# Molecular recognition between a helical minibinder and a carrier domain

The starting design is a 93-residue minibinder that rests mainly on its second helix, flanked by its first and fifth. Its target is a carrier domain-containing protein from an unclassified Micromonospora, possibly represented by just one domain. All structures and binding outcomes here come from computational prediction; none is an experimental measurement.

Target sequence: MTKSLDIRNTSELQSWLRERIAFYLDQPADTIDPDTELTHYGMNSVYAVSLLADLETKLGVEIDYMQATWGYPTVNKLVEYLEALPANREGE

Starting binder sequence: SELEALYRRVMSEKRPKRKISLTYFYVKYVKETSMFGIAEEVIEMVKEIFRDLGLDDAIDELEEAVGEAGGDEESLLDAAAEVLVRVYERLRQ

Folding the sequences together gives this model.
């Protein structure tokens, strides 16, 4: 990935998540419906932790792993969670 | 292995809520992969984590839940996961 990831760019964040999840699941990114619960694709707990750790590294934020997984179980919901994080607040 | 990597992540974490969260994912992964024969070792790991965090009430809760569970691996892991959720929710507040 040569592009930087902007937490405030909803479309870019959604695409990154779908591609990363597809990588873990070894399937094409266009098969990842952004509104389907990830557990339906067989996403396991290690891949979930790995995905969230990747996000923390890429975005420079801290994620509450259980809250993210339980409250935001789809790509679109996870984007909502990430956009609402204090570190993503505009302009401080 | 993936399990070893997650274990190291759990044990190196010092923040209580995050350590509990990682422990929950460890327990879930053991269940998801049907790693028979290690559920009792997993229960002991969870007790040590509670002890390290000073959560003595959580140890009592875990022992009660395990004692009420069936003897099968899945029931033991489910009991541990349920206690971890309750502890997480207390720490979150």
């Amino acid at each position: 990935m040569t592009k930087s990831l902007d937490i405030r760019n909803t479309s870019e964040l959604q695409s990154w998540l779908r591609e990363r999840i597809a990588f873990y699941l070894d399937q094409p990114a266009d098969t990842i419906d952004p509104d389907t619960e990830l557990t339906h694709y067989g996403m396991n707990s290690v891949y979930a932790v790995s995905l969230l750790a990747d996000l923390e590294t890429k975005l420079g934020v801290e994620i509450d792993y259980m809250q993210a997984t339980w409250g935001y179980p789809t790509v679109n919901k996870l984007v909502e969670y990430l956009e609402a994080l204090p570190a993503n607040r505009e302009g401080e | 292995s993936e399990l070893e990597a997650l274990y190291r992540r759990v044990m190196s974490e010092k923040r209580p809520k995050r350590k509990i969260s990682l422990t929950y994912f460890y327990v879930k992964y053991v269940k998801e992969t049907s790693m028979f024969g290690i559920a009792e070792e997993v229960i002991e790991m969870v007790k040590e984590i509670f002890r390290d965090l000073g959560l003595d009430d959580a140890i009592d809760e875990l022992e009660e839940a395990v004692g009420e569970a069936g003897g099968d691996e899945e029931s033991l892991l489910d009991a541990a996961a349920e206690v971890l959720v309750r502890v997480y929710e207390r720490l979150r507040q």

Binder Leu22 and Phe25 lie against target Val49 and Tyr65, with binder Ser21 and Tyr24 beside target Met66. At one end of this patch, binder Glu32 hydrogen-bonds to target Ser45. At the other, binder Arg15, Lys17 and Arg18 form salt bridges with the target's acidic Glu56, Glu62 and Asp64.

Each trial mutates the binder and is compared with the baseline, the best design up to that point.

## Trial 1: S21H and F25W

Together, S21H and F25W are predicted to destabilize the complex severely. In the baseline, binder Ser21 touches target Met66, while binder Phe25 nestles among target Ser45, Val49, Tyr65, Met66 and Thr69. The variant has no reliable placement. Both replacements add bulk to helix 2, so crowding is plausible, though either could be responsible.

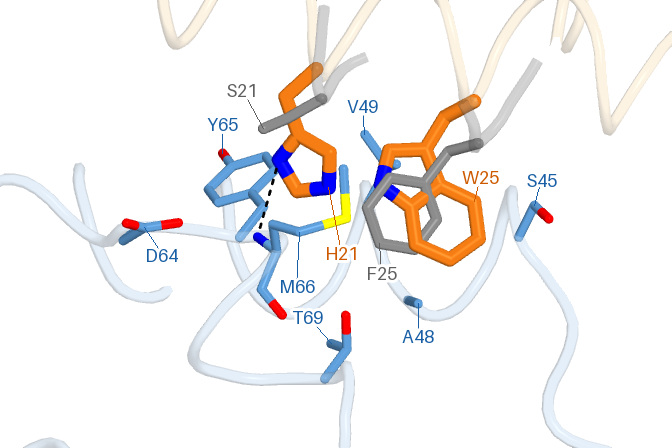
F25W and S21H near target Ser45, Val49, Tyr65, Met66 and Thr69, with old side chains gray, new ones orange and target residues blue. Here and below, any dashes link polar atoms that lie close in one sampled model; some don't hold up in repeat predictions, and the text doesn't count them.

## Trial 2: L22F and E32V

With L22F and E32V, predicted binding is greatly reduced. The model cannot settle on a bound arrangement. A rigid phenylalanine ring may fit poorly where binder Leu22 meets target Val49 and Tyr65, and valine cannot reproduce the hydrogen bonds from binder Glu32 to target Ser45.

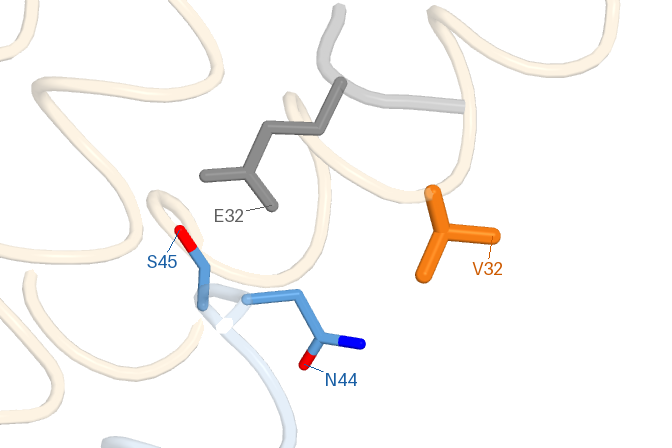
E32V beside target Asn44 and Ser45, with the variant laid onto the earlier design's pose.

## Trial 3: R15Y and F25H

The design carrying R15Y and F25H is far less likely to bind, by the model. Its position on the target is uncertain. Tyrosine lacks the charge that pairs binder Arg15, in a loop, with target Glu62. Histidine puts a smaller, more polar ring in place of binder Phe25, which may suit the largely nonpolar surroundings poorly.

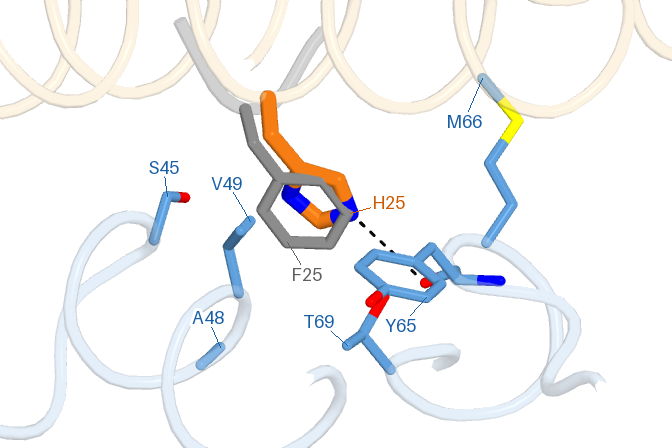
F25H among target Ser45, Val49, Tyr65, Met66 and Thr69.

## Trial 4: E2G

E2G is expected to enhance affinity. Binder Glu2, at the start of helix 1, lies against target Val46, which glycine only grazes. Elsewhere, binder Tyr29 gains contact with target Ser45, while binder Arg9 leaves target Val49 and binder Arg18 loses its salt bridge to target Glu62. Removing a charge from beside a nonpolar valine may account for the gain. This variant becomes the baseline.

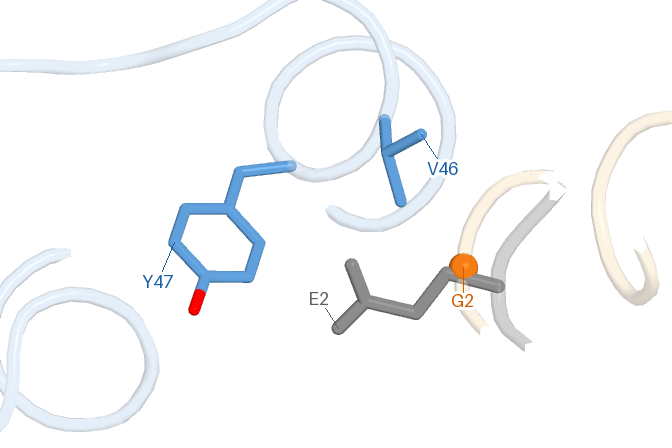
E2G next to target Val46 and Tyr47.

## Trial 5: R18M and E32K

Combining R18M with E32K sharply reduces predicted binding. No dependable model of the complex emerges. Methionine cannot keep the salt bridge from binder Arg18 to target Glu56, or its hydrogen bonds to target Tyr65 and the Ile63 backbone. Lysine replaces binder Glu32, a hydrogen-bond acceptor for target Ser45, with a positively charged donor. The two effects cannot be separated.

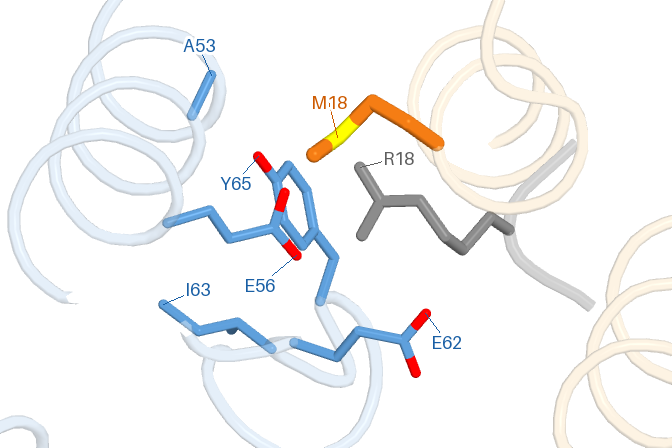
R18M near target Glu56, Glu62, Ile63 and Tyr65.

## Trial 6: G2S and R18Q

G2S with R18Q is expected to reduce affinity. Binder Ser2 restores contact with target Val46, and binder Tyr24 gains a hydrogen bond to target Trp70. Binder Gln18, however, only leans on target Tyr65, without the arginine's salt bridge or hydrogen bonds. Those uncompensated losses could explain the decline, although the serine may contribute.

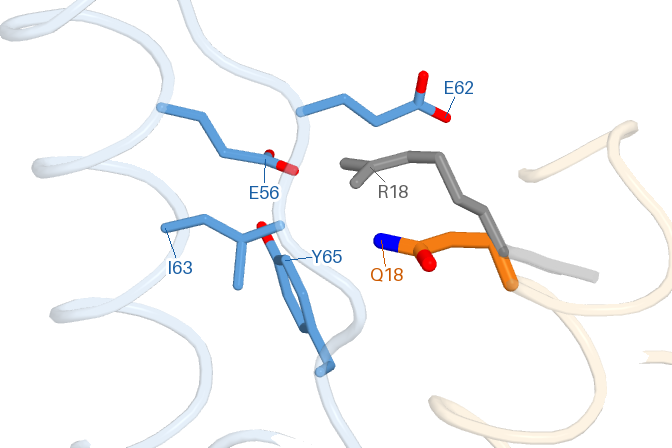
R18Q facing target Glu56, Glu62, Ile63 and Tyr65.

## Trial 7: L22P and V85L

L22P and V85L are predicted to destabilize the complex greatly. The binder no longer docks in a well-defined way. Proline lacks a backbone NH and may distort helix 2 just where binder Leu22 meets target Val49 and Tyr65. The simultaneous enlargement of binder Val85, which touches target Trp70 from helix 5, cannot be judged separately.

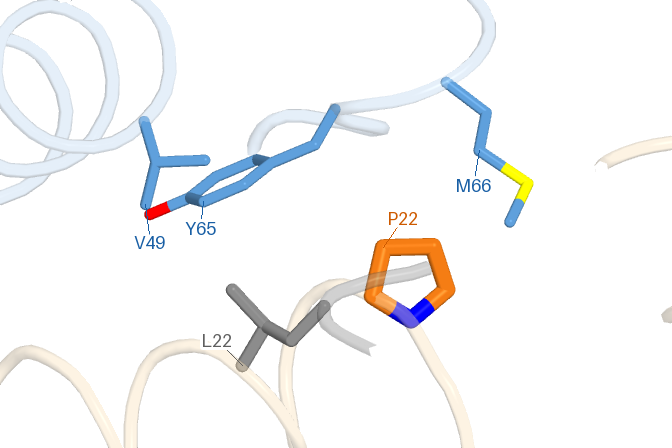
L22P near target Val49, Tyr65 and Met66.

## Trial 8: L3M and R18S

After L3M and R18S, predicted binding is essentially unchanged. Binder Leu3 only brushes target Val46, and methionine makes no lasting contact. Binder Ser18 gives up the arginine's polar bonds, and binder Tyr29 leaves target Asn44. However, binder Arg9 and Arg15 now form salt bridges with target Glu56, and Arg9 also hydrogen-bonds to target Tyr65. Arg18 thus appears dispensable when neighbors take over its partners. The baseline stays as it is.

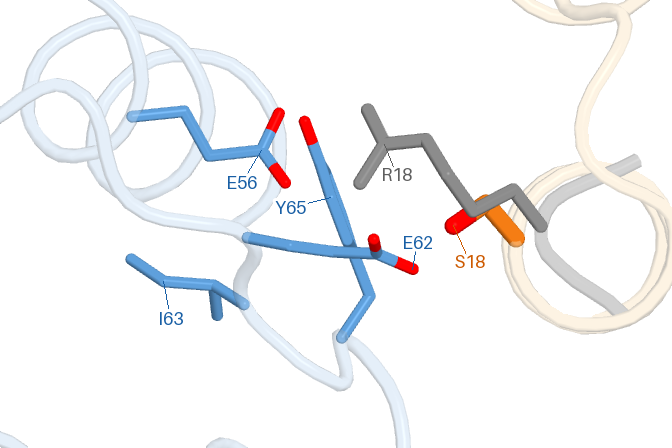
R18S opposite target Glu56, Glu62, Ile63 and Tyr65.

## Trial 9: L6I and Y24L

By the model, L6I and Y24L make the design much less likely to bind. Its placement becomes unreliable. Isoleucine branches closer to the backbone than binder Leu6 and may fit target Val49 less well. Leucine lacks the broad ring that binder Tyr24 lays against target Met66 and Trp70. Keeping both positions hydrophobic is apparently not enough.

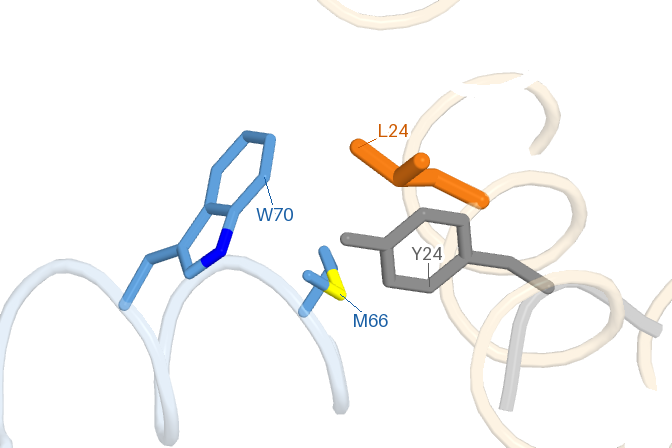
Y24L beside target Met66 and Trp70.

## Trial 10: L6W and K28R

Predicted binding is reduced by L6W and K28R. Binder Trp6 spreads beyond target Val49 to Ser45 and Val46, while binder Arg28 skims target Ser45 as lysine did. Binder Arg9 gains a hydrogen bond to target Tyr65, but binder Leu22 loses target Val49, and binder Tyr29 loses target Asn44 and Ser45. The large ring may make its contacts at the expense of helix 2.

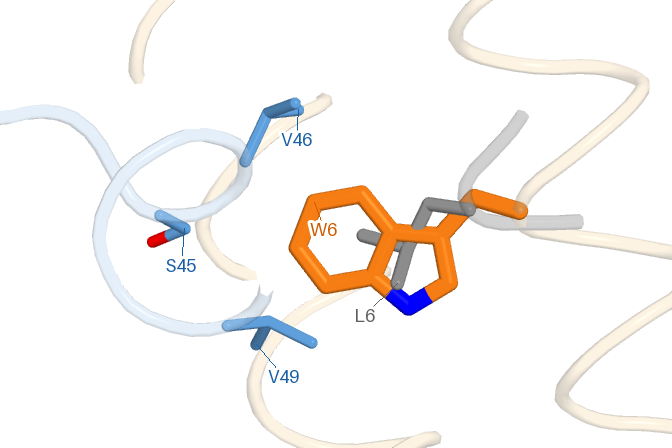
L6W against target Ser45, Val46 and Val49.

## Trial 11: R92M

R92M alone is predicted to destabilize the complex. Binder Arg92, in helix 5, lies at the fringe of target Asp64 and Gln67, and methionine makes no persistent contact. Such light contacts hardly explain the result, but positive charge near this acidic surface may help even without a salt bridge.

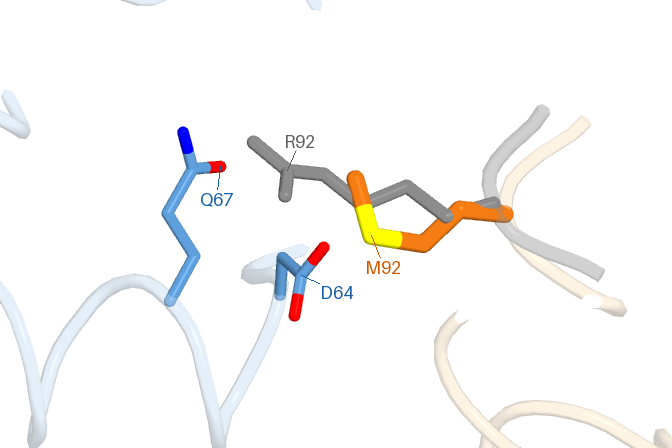
R92M near target Asp64 and Gln67.

## Trial 12: Y29L and E32L

A large drop in affinity is expected from Y29L and E32L. The model finds no trustworthy bound position. In the baseline, binder Tyr29 covers target Asn44, Ser45 and Val46, and binder Glu32 hydrogen-bonds to both the side chain and backbone of that serine. Leucines offer neither the ring nor the carboxylate, probably a poor match for this partly polar edge.

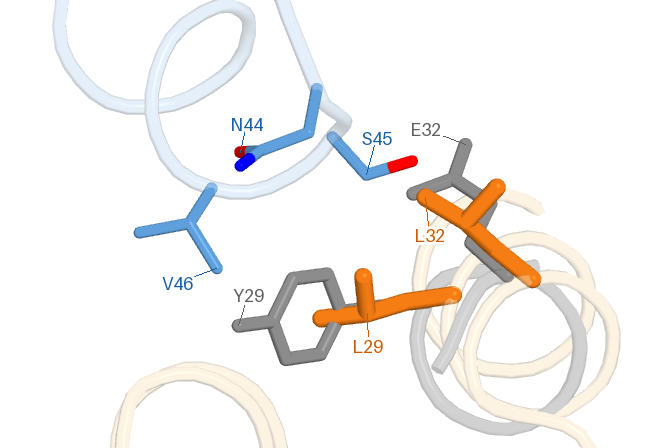
Y29L and E32L alongside target Asn44, Ser45 and Val46.

## Trial 13: L6D and R92L

The pair L6D and R92L leaves predicted binding greatly reduced. The variant's orientation is unresolved. Replacing binder Leu6 with aspartate would put a charge against nonpolar target Val49, which is generally costly. Losing binder Arg92 near target Asp64 may add to the penalty, as trial 11 suggests.

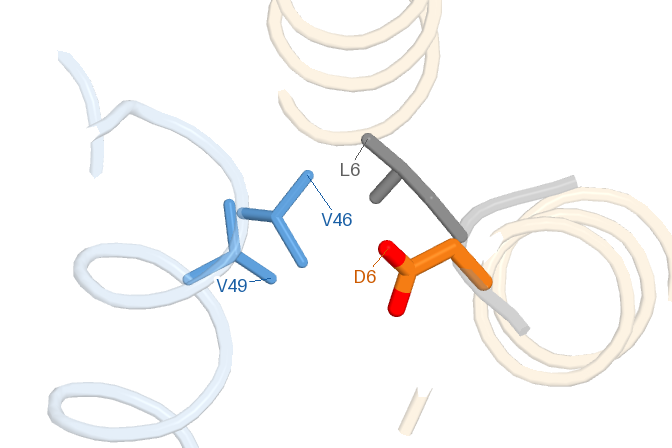
L6D next to target Val46 and Val49.

## Trial 14: S21T and E61D

S21T and E61D are predicted to stabilize the complex. Binder Thr21 keeps the serine's contact with target Met66 and also reaches target Tyr65, while binder position 61, in helix 4, stays clear of the target. Binder Arg9 regains target Val49. Against this, binder Arg15 loses its salt bridge to target Glu62, binder Tyr24 leaves target Trp70, and binder Phe25 leaves target Met66.

Threonine's extra methyl may fill a gap too small for the histidine of trial 1, though neither mutation is tested alone. Both enter the baseline.

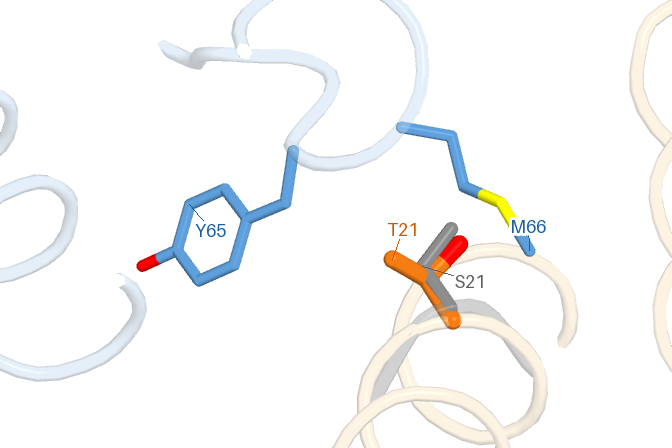
S21T against target Tyr65 and Met66.

## Trial 15: G2W and L22M

With G2W and L22M, the design is far less likely to bind, by the model. Binder Trp2 rests on target Val46, which binder Leu6 no longer reaches. Binder Met22 keeps target Tyr65 but loses Val49, and binder Phe25 loses target Thr69. Binder Arg15 recovers its salt bridge to target Glu62. Leucine's branched shape may be what spans the central patch, though the tryptophan could also unsettle the fit.

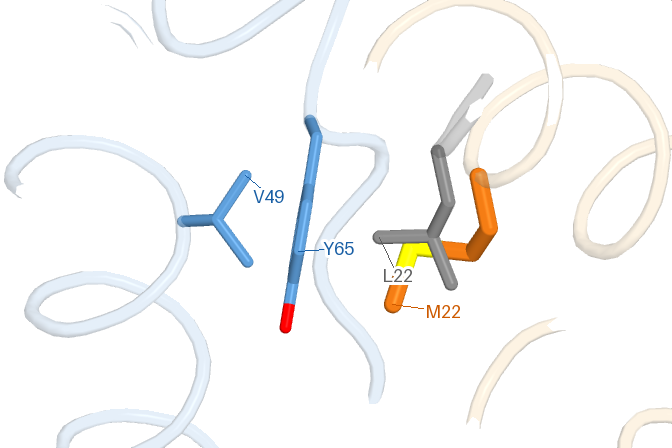
L22M near target Val49 and Tyr65.

## Trial 16: T33I and S34E

Predicted binding is improved with T33I and S34E. Neither binder position, at the end of helix 2 and in the following loop, contacts the target steadily before or after. Neighboring binder Glu32 gains contact with target Asn44, so the mutations may act indirectly by adjusting the helix end, although the contacts leave the cause open. Both are carried forward.

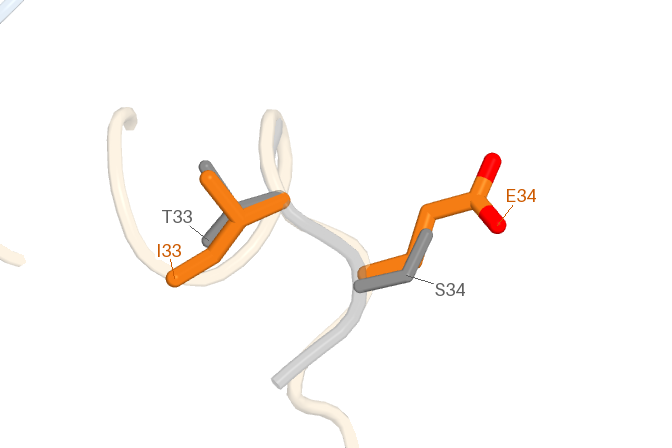
T33I and S34E, with no target residue close enough to be drawn.

## Trial 17: L6M and E32F

L6M together with E32F is expected to reduce affinity substantially. Binder Met6 retains target Val49 but loses Val46. Binder Phe32 still touches target Asn44, but the glutamate's contact and hydrogen bonds with target Ser45 are gone. That loss is a plausible cause, since every replacement of Glu32 accompanies a large predicted decline, though always alongside a second mutation.

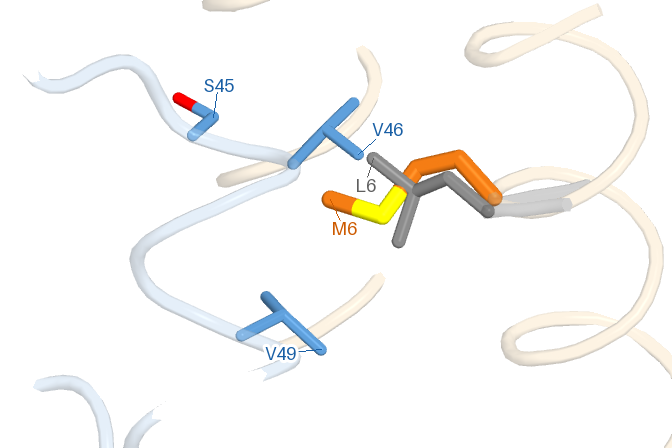
L6M beside target Ser45, Val46 and Val49.

## What the target asks of a binder

The best design overall is that of trial 16, which adds E2G, S21T, T33I, S34E and E61D to the starting sequence. Its predicted binding is greatly improved over the start, and its interface is modelled with confidence.

Final binder sequence: SGLEALYRRVMSEKRPKRKITLTYFYVKYVKEIEMFGIAEEVIEMVKEIFRDLGLDDAIDDLEEAVGEAGGDEESLLDAAAEVLVRVYERLRQ

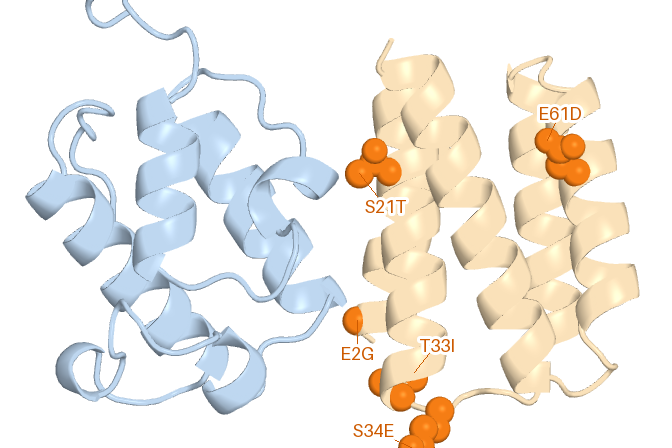
The whole final complex, with the target pale blue, the binder pale orange and side chains that differ from the start as orange spheres.

Because most mutations come in pairs, the preferences at individual positions are largely inferred. The predictions favor a closely fitted hydrophobic center over target Val46, Val49, Tyr65 and Met66. The binder supplies it with leucines at 6 and 22, phenylalanine at 25, a compact threonine at 21, and tyrosines at 24 and 29. Glycine is preferred to glutamate at binder position 2.

At the edges, the predictions favor polar complementarity. Binder Glu32 accepts hydrogen bonds from target Ser45, and binder Lys17 and Tyr88 engage target Asp64, with binder Arg92 nearby. Target Glu56 appears to want an arginine, whether from binder position 18 or from its neighbors.

The predictions argue against reshaping the central side chains, placing a charge against the target's valines, putting proline in helix 2, or giving up the binder's carboxylate at 32 or its positive charge at 92.